# A nanobody against a HicB family antitoxin

The target is a type II toxin-antitoxin system HicB family antitoxin from Labrys, possibly a single domain of it.

Target sequence: MTHYVALIAGQNGAYDVVFPDCPGCVAHGRTIDEAHRRASAELSRWLRDQDASHIIRPVARSQATLLANLDFADAVADGALMMSVGAGAMQDPAAHQPSMR

Starting nanobody, numbered sequentially rather than by an antibody scheme: QVQLQESGGGLVQPGGSLRLSCAASGFVDDIVATRWYRQAPGEEREFVAFIPPYEDGDNYADSVKGRFTISRDNGKNTLYLQMNSLKPEDTAVYFCVAIRQYAKMSWGQGTQVTVSS

Predicted structure:
Amino acid sequence: MTHYVALIAGQNGAYDVVFPDCPGCVAHGRTIDEAHRRASAELSRWLRDQDASHIIRPVARSQATLLANLDFADAVADGALMMSVGAGAMQDPAAHQPSMR
Amino acid sequence: QVQLQESGGGLVQPGGSLRLSCAASGFVDDIVATRWYRQAPGEEREFVAFIPPYEDGDNYADSVKGRFTISRDNGKNTLYLQMNSLKPEDTAVYFCVAIRQYAKMSWGQGTQVTVSS
Repeated sequence: MTHYVALIAGQNGAYDVVFPDCPGCVAHGRTIDEAHRRASAELSRWLRDQDASHIIRPVARSQATLLANLDFADAVADGALMMSVGAGAMQDPAAHQPSMR
Repeated sequence: QVQLQESGGGLVQPGGSLRLSCAASGFVDDIVATRWYRQAPGEEREFVAFIPPYEDGDNYADSVKGRFTISRDNGKNTLYLQMNSLKPEDTAVYFCVAIRQYAKMSWGQGTQVTVSS
């Protein structure tokens, strides 16, 4: 299963999800859980469309690589949540939280 | 930077229509999604409509479905909100918002819509 880092941002019933490595894959929800669920579904659809069009899937950059990008780091500093999102469904919480530092 | 300017607000009777416009300028190629929000006096901002749409068309707030239509003019960097069958509860300041790469938001200044007899 392919995982991409997403940013979730918003407040008060309006949350947006973007995928820095998947241009045009965006989701919206009234709660963080809804936004995450829709983001998983949209990522799955987006990747299927890439495959059906014979477009190579983008390389999934790690959180560490993305945090070296100043715009990404700035969004996280302003309160955006980083999240690893798999195609098709939310992953096992243990797999989603593999390390604590 | 992206800059947004709304227009088209005004006073309208219940059942009437208005068309709001939002002109975008600056680094408009960074925009990945756009939307309308509204804020009634003493209330929090609420979502109205989002573009690009979901496949199932679930890109409107329940309170405006079937009455409002969001659209975008190709090549003009302009977002529209067509508001039909307006009700007094639609009275609010309407804001356009550009969602940019890395979830950054650019907000317009707002345009007042007042629905009153």

All structures and binding outcomes here are computed predictions, not laboratory measurements.

## Contacts across the three CDRs

Introduced into the binder, Phe50Leu and Ala103Ser lower the predicted affinity. Originally, Phe50 in CDR2 rests against target His28, and Ala103 in CDR3 against target Leu7. The variant cannot be placed reliably, so its new contacts are unknown.

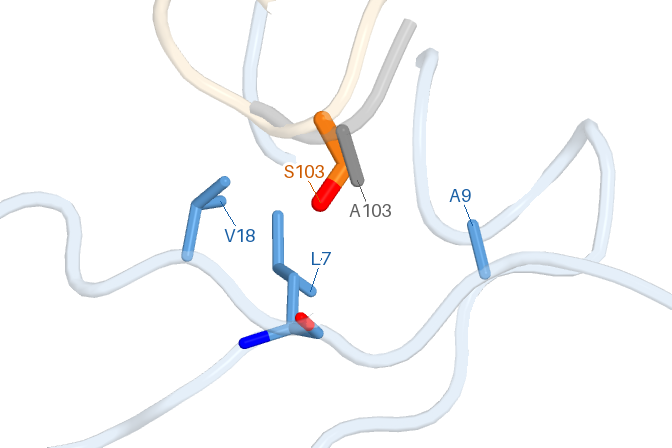
Ala103Ser near target Leu7, Ala9 and Val18, with the old side chain gray, the new one orange and target residues blue. Throughout, dashed lines are the polar contacts of just the one model drawn; the description keeps to bonds found in a majority of the models.

Adding Phe50His, Glu55Asp and Ile99Pro should make binding much weaker. Glu55 has no steady partner, and Ile99 only grazes target Asp16 and Val18. No dependable pose emerges; proline, which restricts the backbone, may distort CDR3.

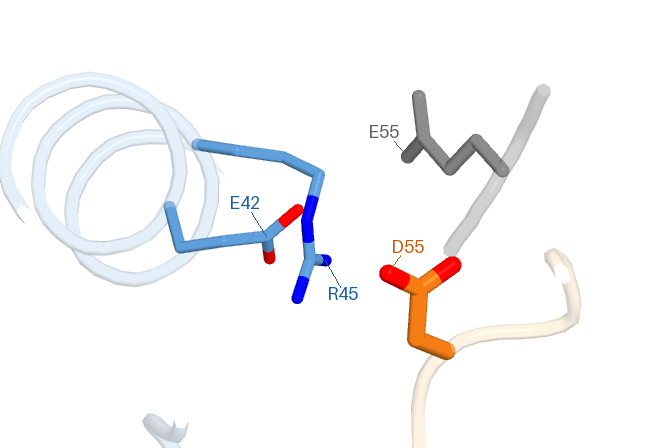
Glu55Asp, overlaid on the earlier pose, near target Glu42 and Arg45.

With Arg35Ile and Phe50Thr, the binder is predicted to fall far behind the current lead, still the starting design. Arg35 in CDR1 forms a salt bridge with target Asp16, which isoleucine cannot do. That loss is a plausible cause, though the new binding mode is uncertain.

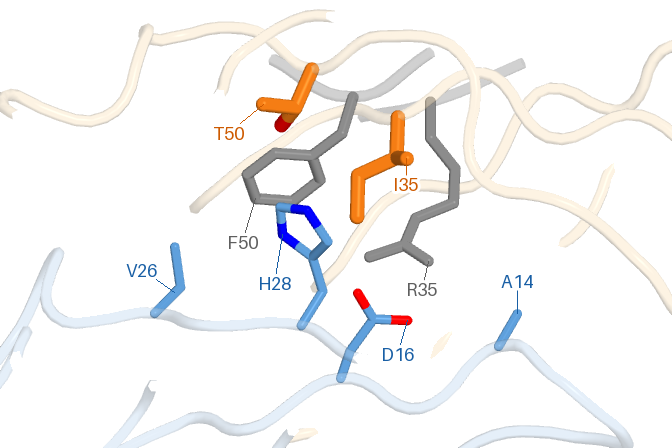
Arg35Ile and Phe50Thr with target Asp16, Val26 and His28.

For Arg35Val with Tyr102Trp, the forecast is a large impairment. The Arg35 charge goes again, and a bulkier ring replaces Tyr102, which lies against target Pro20, Asp71 and Phe72 and hydrogen-bonds to target Asn69. With no trustworthy pose, either replacement could be responsible.

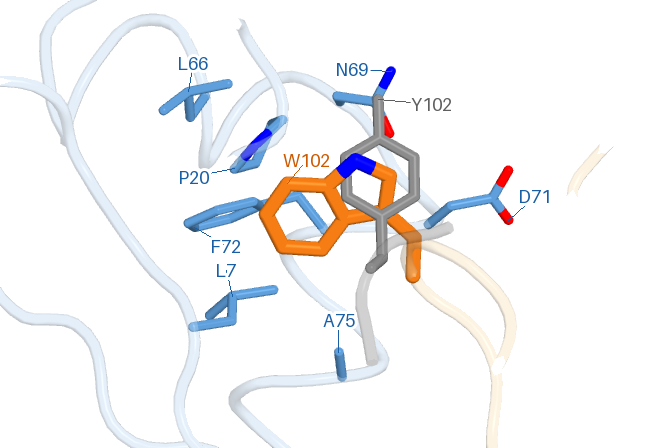
Tyr102Trp, overlaid on the earlier pose, near target Pro20, Asn69, Asp71 and Phe72.

## CDR3 and its neighbors

Should the binder carry Ile99Thr, Gln101Asp and Met105Glu, its predicted affinity rises. Ile99 and Met105 only brush the target. Thr99 now hydrogen-bonds to target Asp16, while Glu105 lies on target Ala9 and hydrogen-bonds to the backbone of target Gly10. Position 101 still has no steady partner, but framework Tyr37 gains bonds to the target backbone at Gln11 and Ala14.

Polar groups seem to suit this surface better than the hydrophobic ones they replace, though no single replacement can claim the gain. All three enter the current lead.

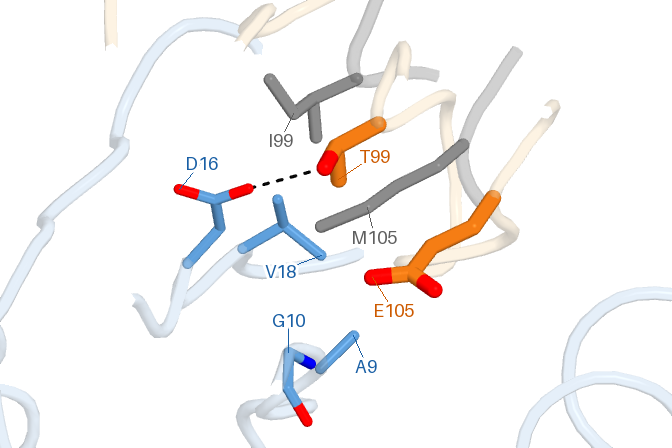
Ile99Thr and Met105Glu with target Ala9, Gly10, Asp16 and Val18.

Introduced together, Asp58His, Thr99Pro and Tyr102Trp severely compromise the modelled affinity. They remove the salt bridge from Asp58 to target Arg30 and the hydroxyl that binds target Asp16, and enlarge the ring at 102. Where this variant sits is unresolved.

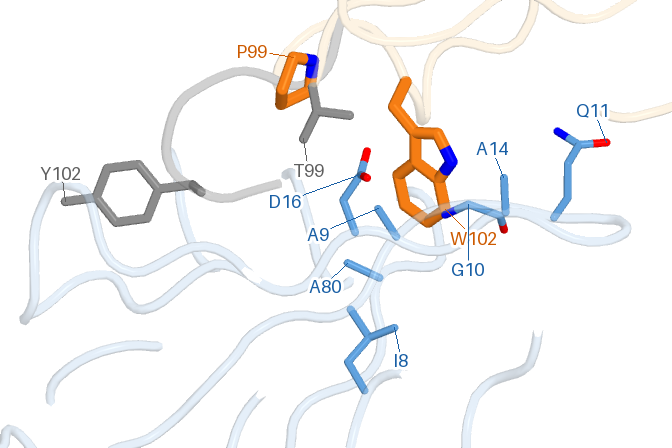
Tyr102Trp and Thr99Pro, overlaid on the earlier pose, with target Ala9, Gln11 and Asp16.

Adding Tyr54Asp and Thr99Arg should weaken binding. Asp54 turns a packing contact with target Arg38 into a salt bridge, but Arg99 leans on target Ala9 and Val18 instead of bonding to target Asp16. Binder Tyr102 and Lys104 also lose some packing. A new salt bridge does not guarantee a net gain.

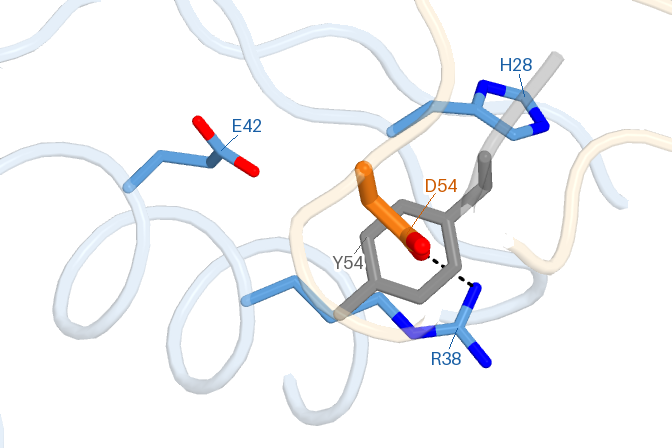
Tyr54Asp with target His28, Arg38 and Glu42.

Carrying Ala103Val and Glu105His, the binder is expected to perform far below the current lead. Valine adds bulk beside target Leu7, and histidine replaces the carboxylate that binds the target backbone at Gly10. The model finds no convincing placement.

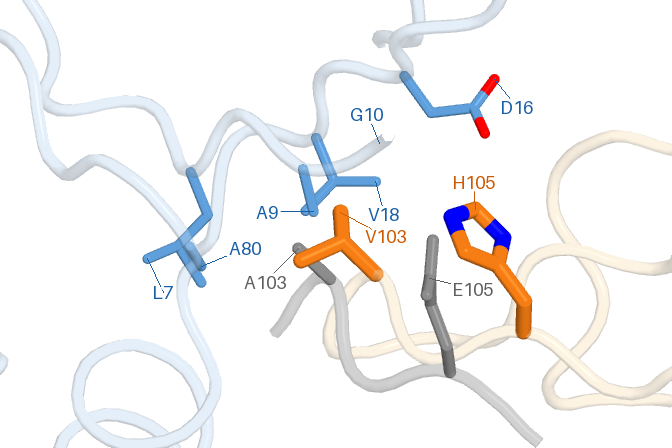
Ala103Val and Glu105His with target Leu7, Ala9 and Gly10.

Tyr102Phe alone is predicted to be a wash. The ring stays against target Asp71 and Phe72 but leaves target Leu7, Pro20 and Asn69, while binder Lys104 switches its salt bridge from target Asp71 to Asp78. The hydroxyl appears dispensable, although the current lead keeps tyrosine.

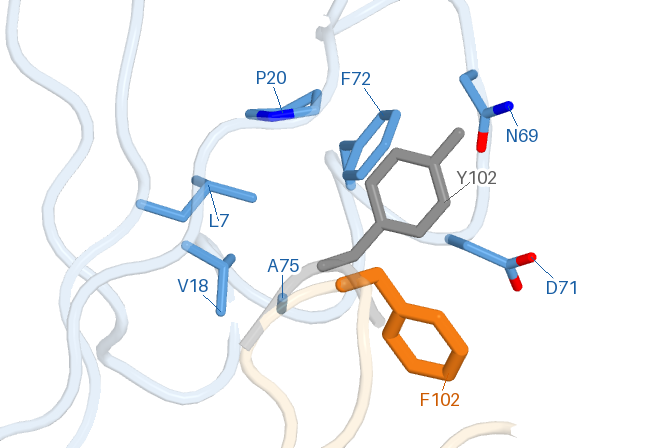
Tyr102Phe with target Pro20, Asn69, Asp71 and Phe72.

Should the binder carry Phe50Leu, Tyr54Trp and Thr99Lys, its computed affinity falls steeply. The replacements alter the packing against target His28 and Arg38 and remove the threonine that binds target Asp16. No reliable pose shows which matters most.

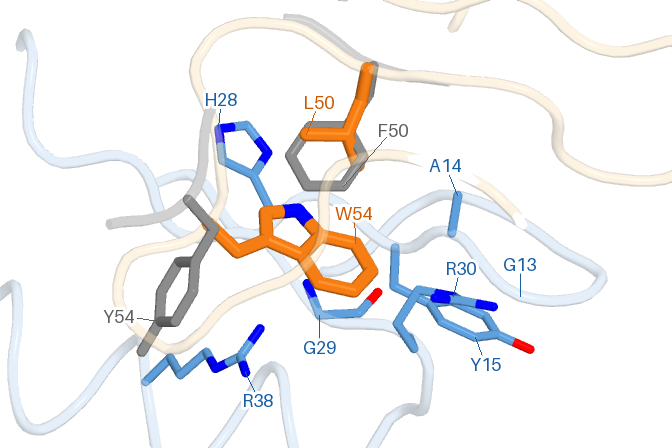
Tyr54Trp and Phe50Leu, overlaid on the earlier pose, near target His28, Arg30 and Arg38.

Introducing Arg35His, Lys104His and Glu105Phe greatly reduces the predicted affinity. Mostly neutral histidine is a poor substitute in the salt bridges to target Asp16 and Asp71, and phenylalanine's side chain cannot hydrogen-bond to target Gly10. The variant's position is uncertain, so this reasoning rests on the old contacts.

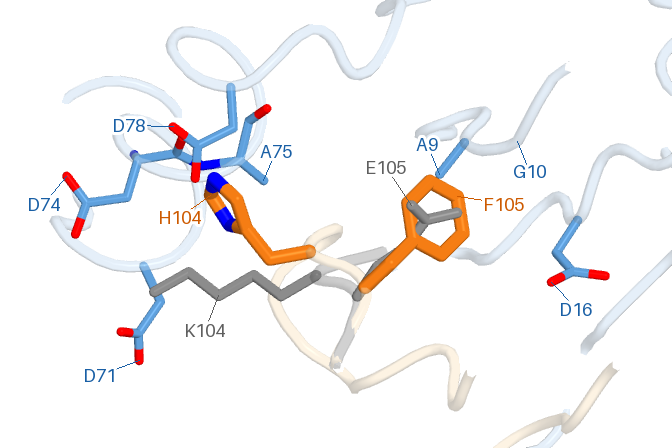
Lys104His and Glu105Phe, overlaid on the earlier pose, near target Gly10, Asp71 and Asp74.

Adding only Glu105His should make binding far weaker. This replacement alone leaves the binder without a credible pose. Glutamate's reach and charge probably suit the target backbone at Gly10 in a way that a rigid ring does not.

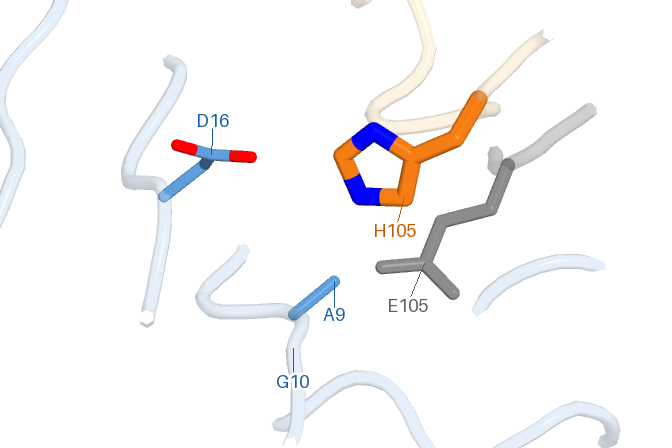
Glu105His with target Ala9, Gly10 and Asp16.

With Tyr102Phe and Lys104Arg, the binder is predicted to trail the current lead. Phe102 retains packing on target Leu7, Asp71 and Phe72, but Arg104 only skims target Asp71, Asp74 and Ala75, forming no salt bridge. Since Tyr102Phe alone changes little, arginine is the likely cause: equal charge does not mean equal fit.

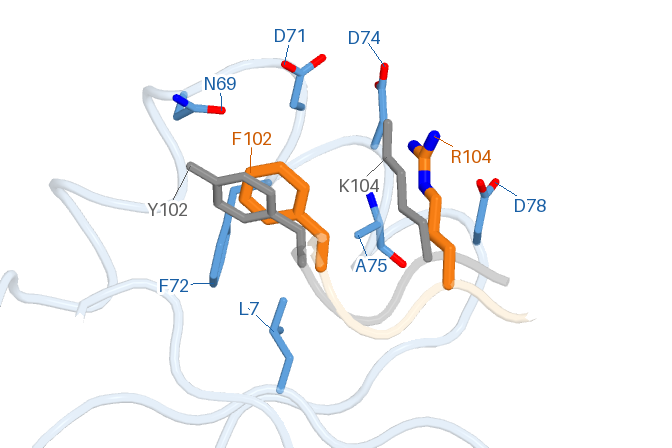
Tyr102Phe and Lys104Arg with target Asp71, Phe72 and Asp74.

## CDR2 and the edges of the interface

For Phe50Asn with Tyr54Thr, the forecast is an improvement. Asn50 gives up the contact with target His28, while Thr54 now touches that histidine and adds a hydrogen bond to its packing on target Arg38. The pose shifts: binder Lys104 gains a salt bridge to target Asp78, Tyr102 loses some packing, and Asp56 approaches the like charge of target Glu34.

Removing both rings may let the binder settle differently, so the earlier losses do not mean that position 50 needs phenylalanine. Both replacements join the current lead.

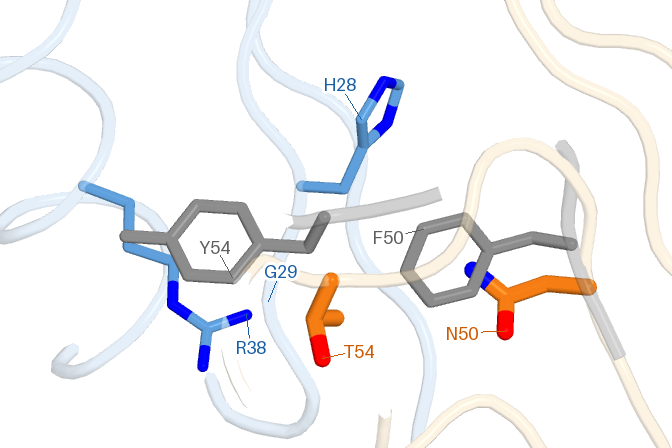
Tyr54Thr and Phe50Asn with target His28, Gly29 and Arg38.

Should the binder carry Ala103Gly, its predicted affinity drops. Without the methyl group, packing on target Leu7 fades to a glancing contact. Binder Tyr102 gains a hydrogen bond to target Arg61, but framework residues Tyr37, Phe47 and Tyr60 each lose a contact, suggesting that the effect spreads beyond the loop.

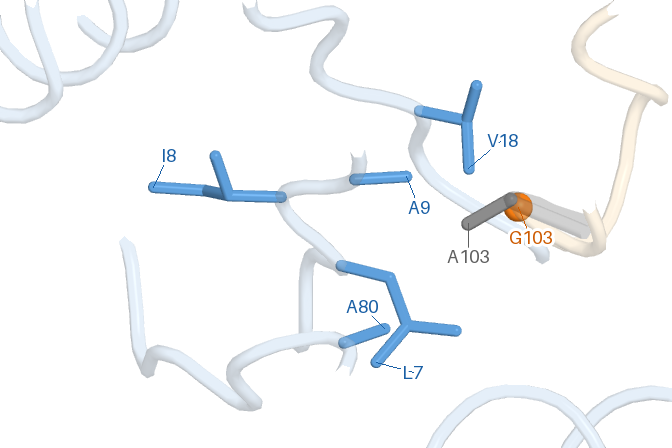
Ala103Gly with target Leu7, Ala9 and Val18.

Introduced alone, Arg100Asp improves the modelled affinity. Either side chain only grazes target Val18, so the benefit is probably indirect. Binder Arg35 gains a hydrogen bond to the target backbone at Ala14, Lys104 pairs with target Asp71, and Asp56 moves away from target Glu34, although Thr54 loses its packing. The current lead takes Asp100.

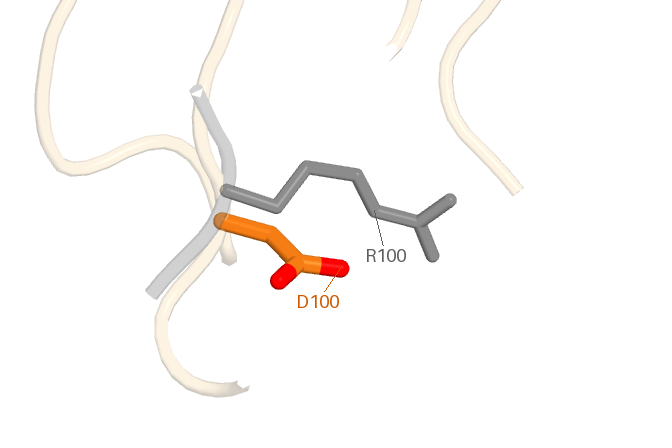
Arg100Asp, with no target residue close enough to be drawn.

Adding Val32Ala and Ala103Gly should tighten binding. Both side chains shrink, loosening their packing on target Val26 and Leu7, respectively. Meanwhile binder Thr54 meets target His28, Asp56 meets target Arg38, and Asp58 forms a salt bridge with target Arg30.

The trimming may let CDR2 sit closer. Ala103Gly alone is unfavorable in the earlier lead, so its effect may depend on Ala32 or Asp100, or Ala32 may simply outweigh it. Both replacements are carried forward.

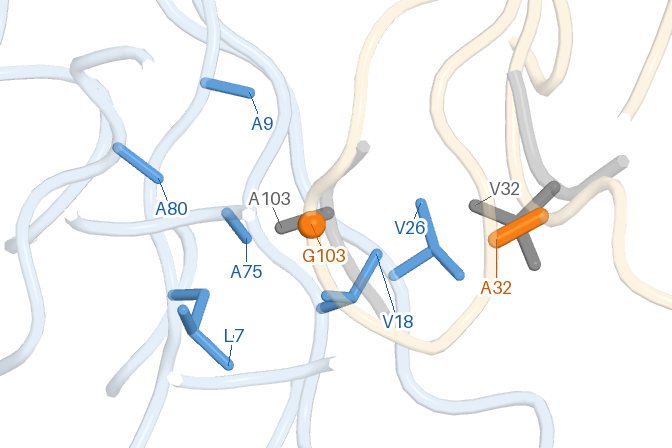
Ala103Gly and Val32Ala with target Leu7, Val18 and Val26.

With Arg35Tyr, Asp101Glu and Glu105His, the binder is expected to fall well short of the current lead. Asp101 hardly meets the target, but Arg35 engages target Ala14, Asp16 and His28, and Glu105His is already costly alone. No firm pose is found.

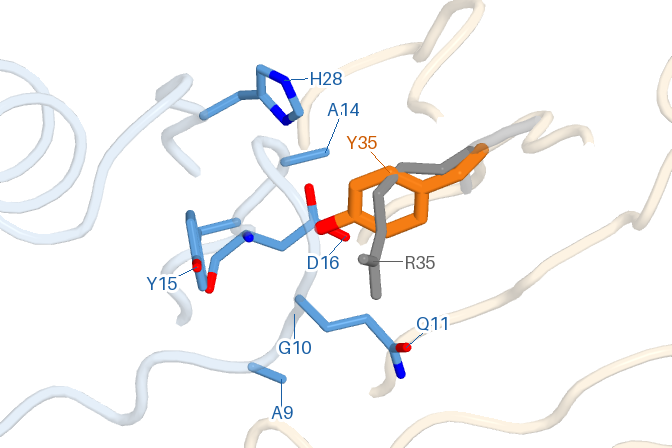
Arg35Tyr, overlaid on the earlier pose, near target Ala14, Asp16 and His28.

For Thr54Ala with Tyr102Leu, the forecast is an impairment. Position 54 trades target His28 for Arg38, and Leu102 still touches target Asp71 and Phe72. However, binder Phe47 loses its packing on target Arg30, and Lys104 its salt bridge to target Asp71, which may explain the decline.

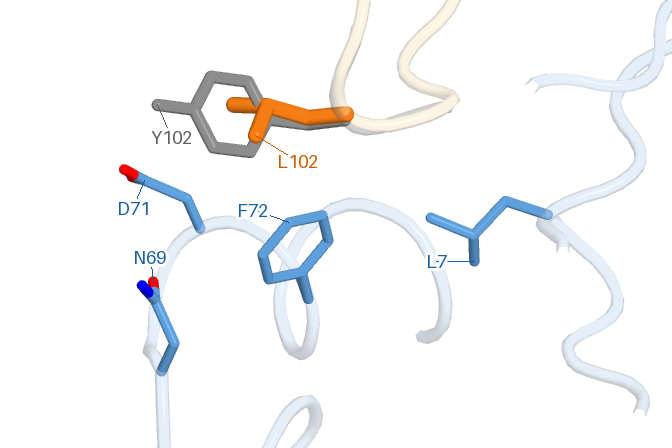
Tyr102Leu with target Leu7, Asn69, Asp71 and Phe72.

## The whole interface

The best design carries Val32Ala, Phe50Asn, Tyr54Thr, Ile99Thr, Arg100Asp, Gln101Asp, Ala103Gly and Met105Glu. It is predicted to bind far better than the starting nanobody, with a confidently modelled interface.

Final sequence: QVQLQESGGGLVQPGGSLRLSCAASGFVDDIAATRWYRQAPGEEREFVANIPPTEDGDNYADSVKGRFTISRDNGKNTLYLQMNSLKPEDTAVYFCVATDDYGKESWGQGTQVTVSS

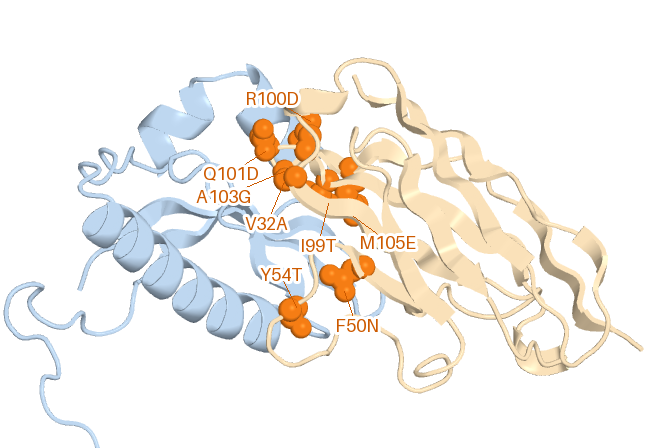
The final complex, with the target pale blue, the binder pale orange and side chains that differ from the start as orange spheres.

The predictions favor polar partners for the target stretch from Ala9 to Asp16. Binder Arg35 and Thr99 engage target Asp16, Glu105 and Tyr37 bond to the target backbone, and framework Arg45 and Trp107 meet target Gln11.

Around target His28, they favor the compact polar pair Asn50 and Thr54, with binder Asp56 and Asp58 complementing target Arg38 and Arg30. At target Asp71 and Phe72, they favor lysine at binder position 104 and tyrosine or phenylalanine at 102. Aspartate is preferred to arginine at 100, and glycine at 103 is supported only alongside Ala32 and Asp100.

The clearest replacement to avoid is histidine at 105, followed by arginine at 104. Replacing Arg35, putting proline or a basic residue at 99, and putting tryptophan at 102 also accompany predicted losses, though each is tested only in combination.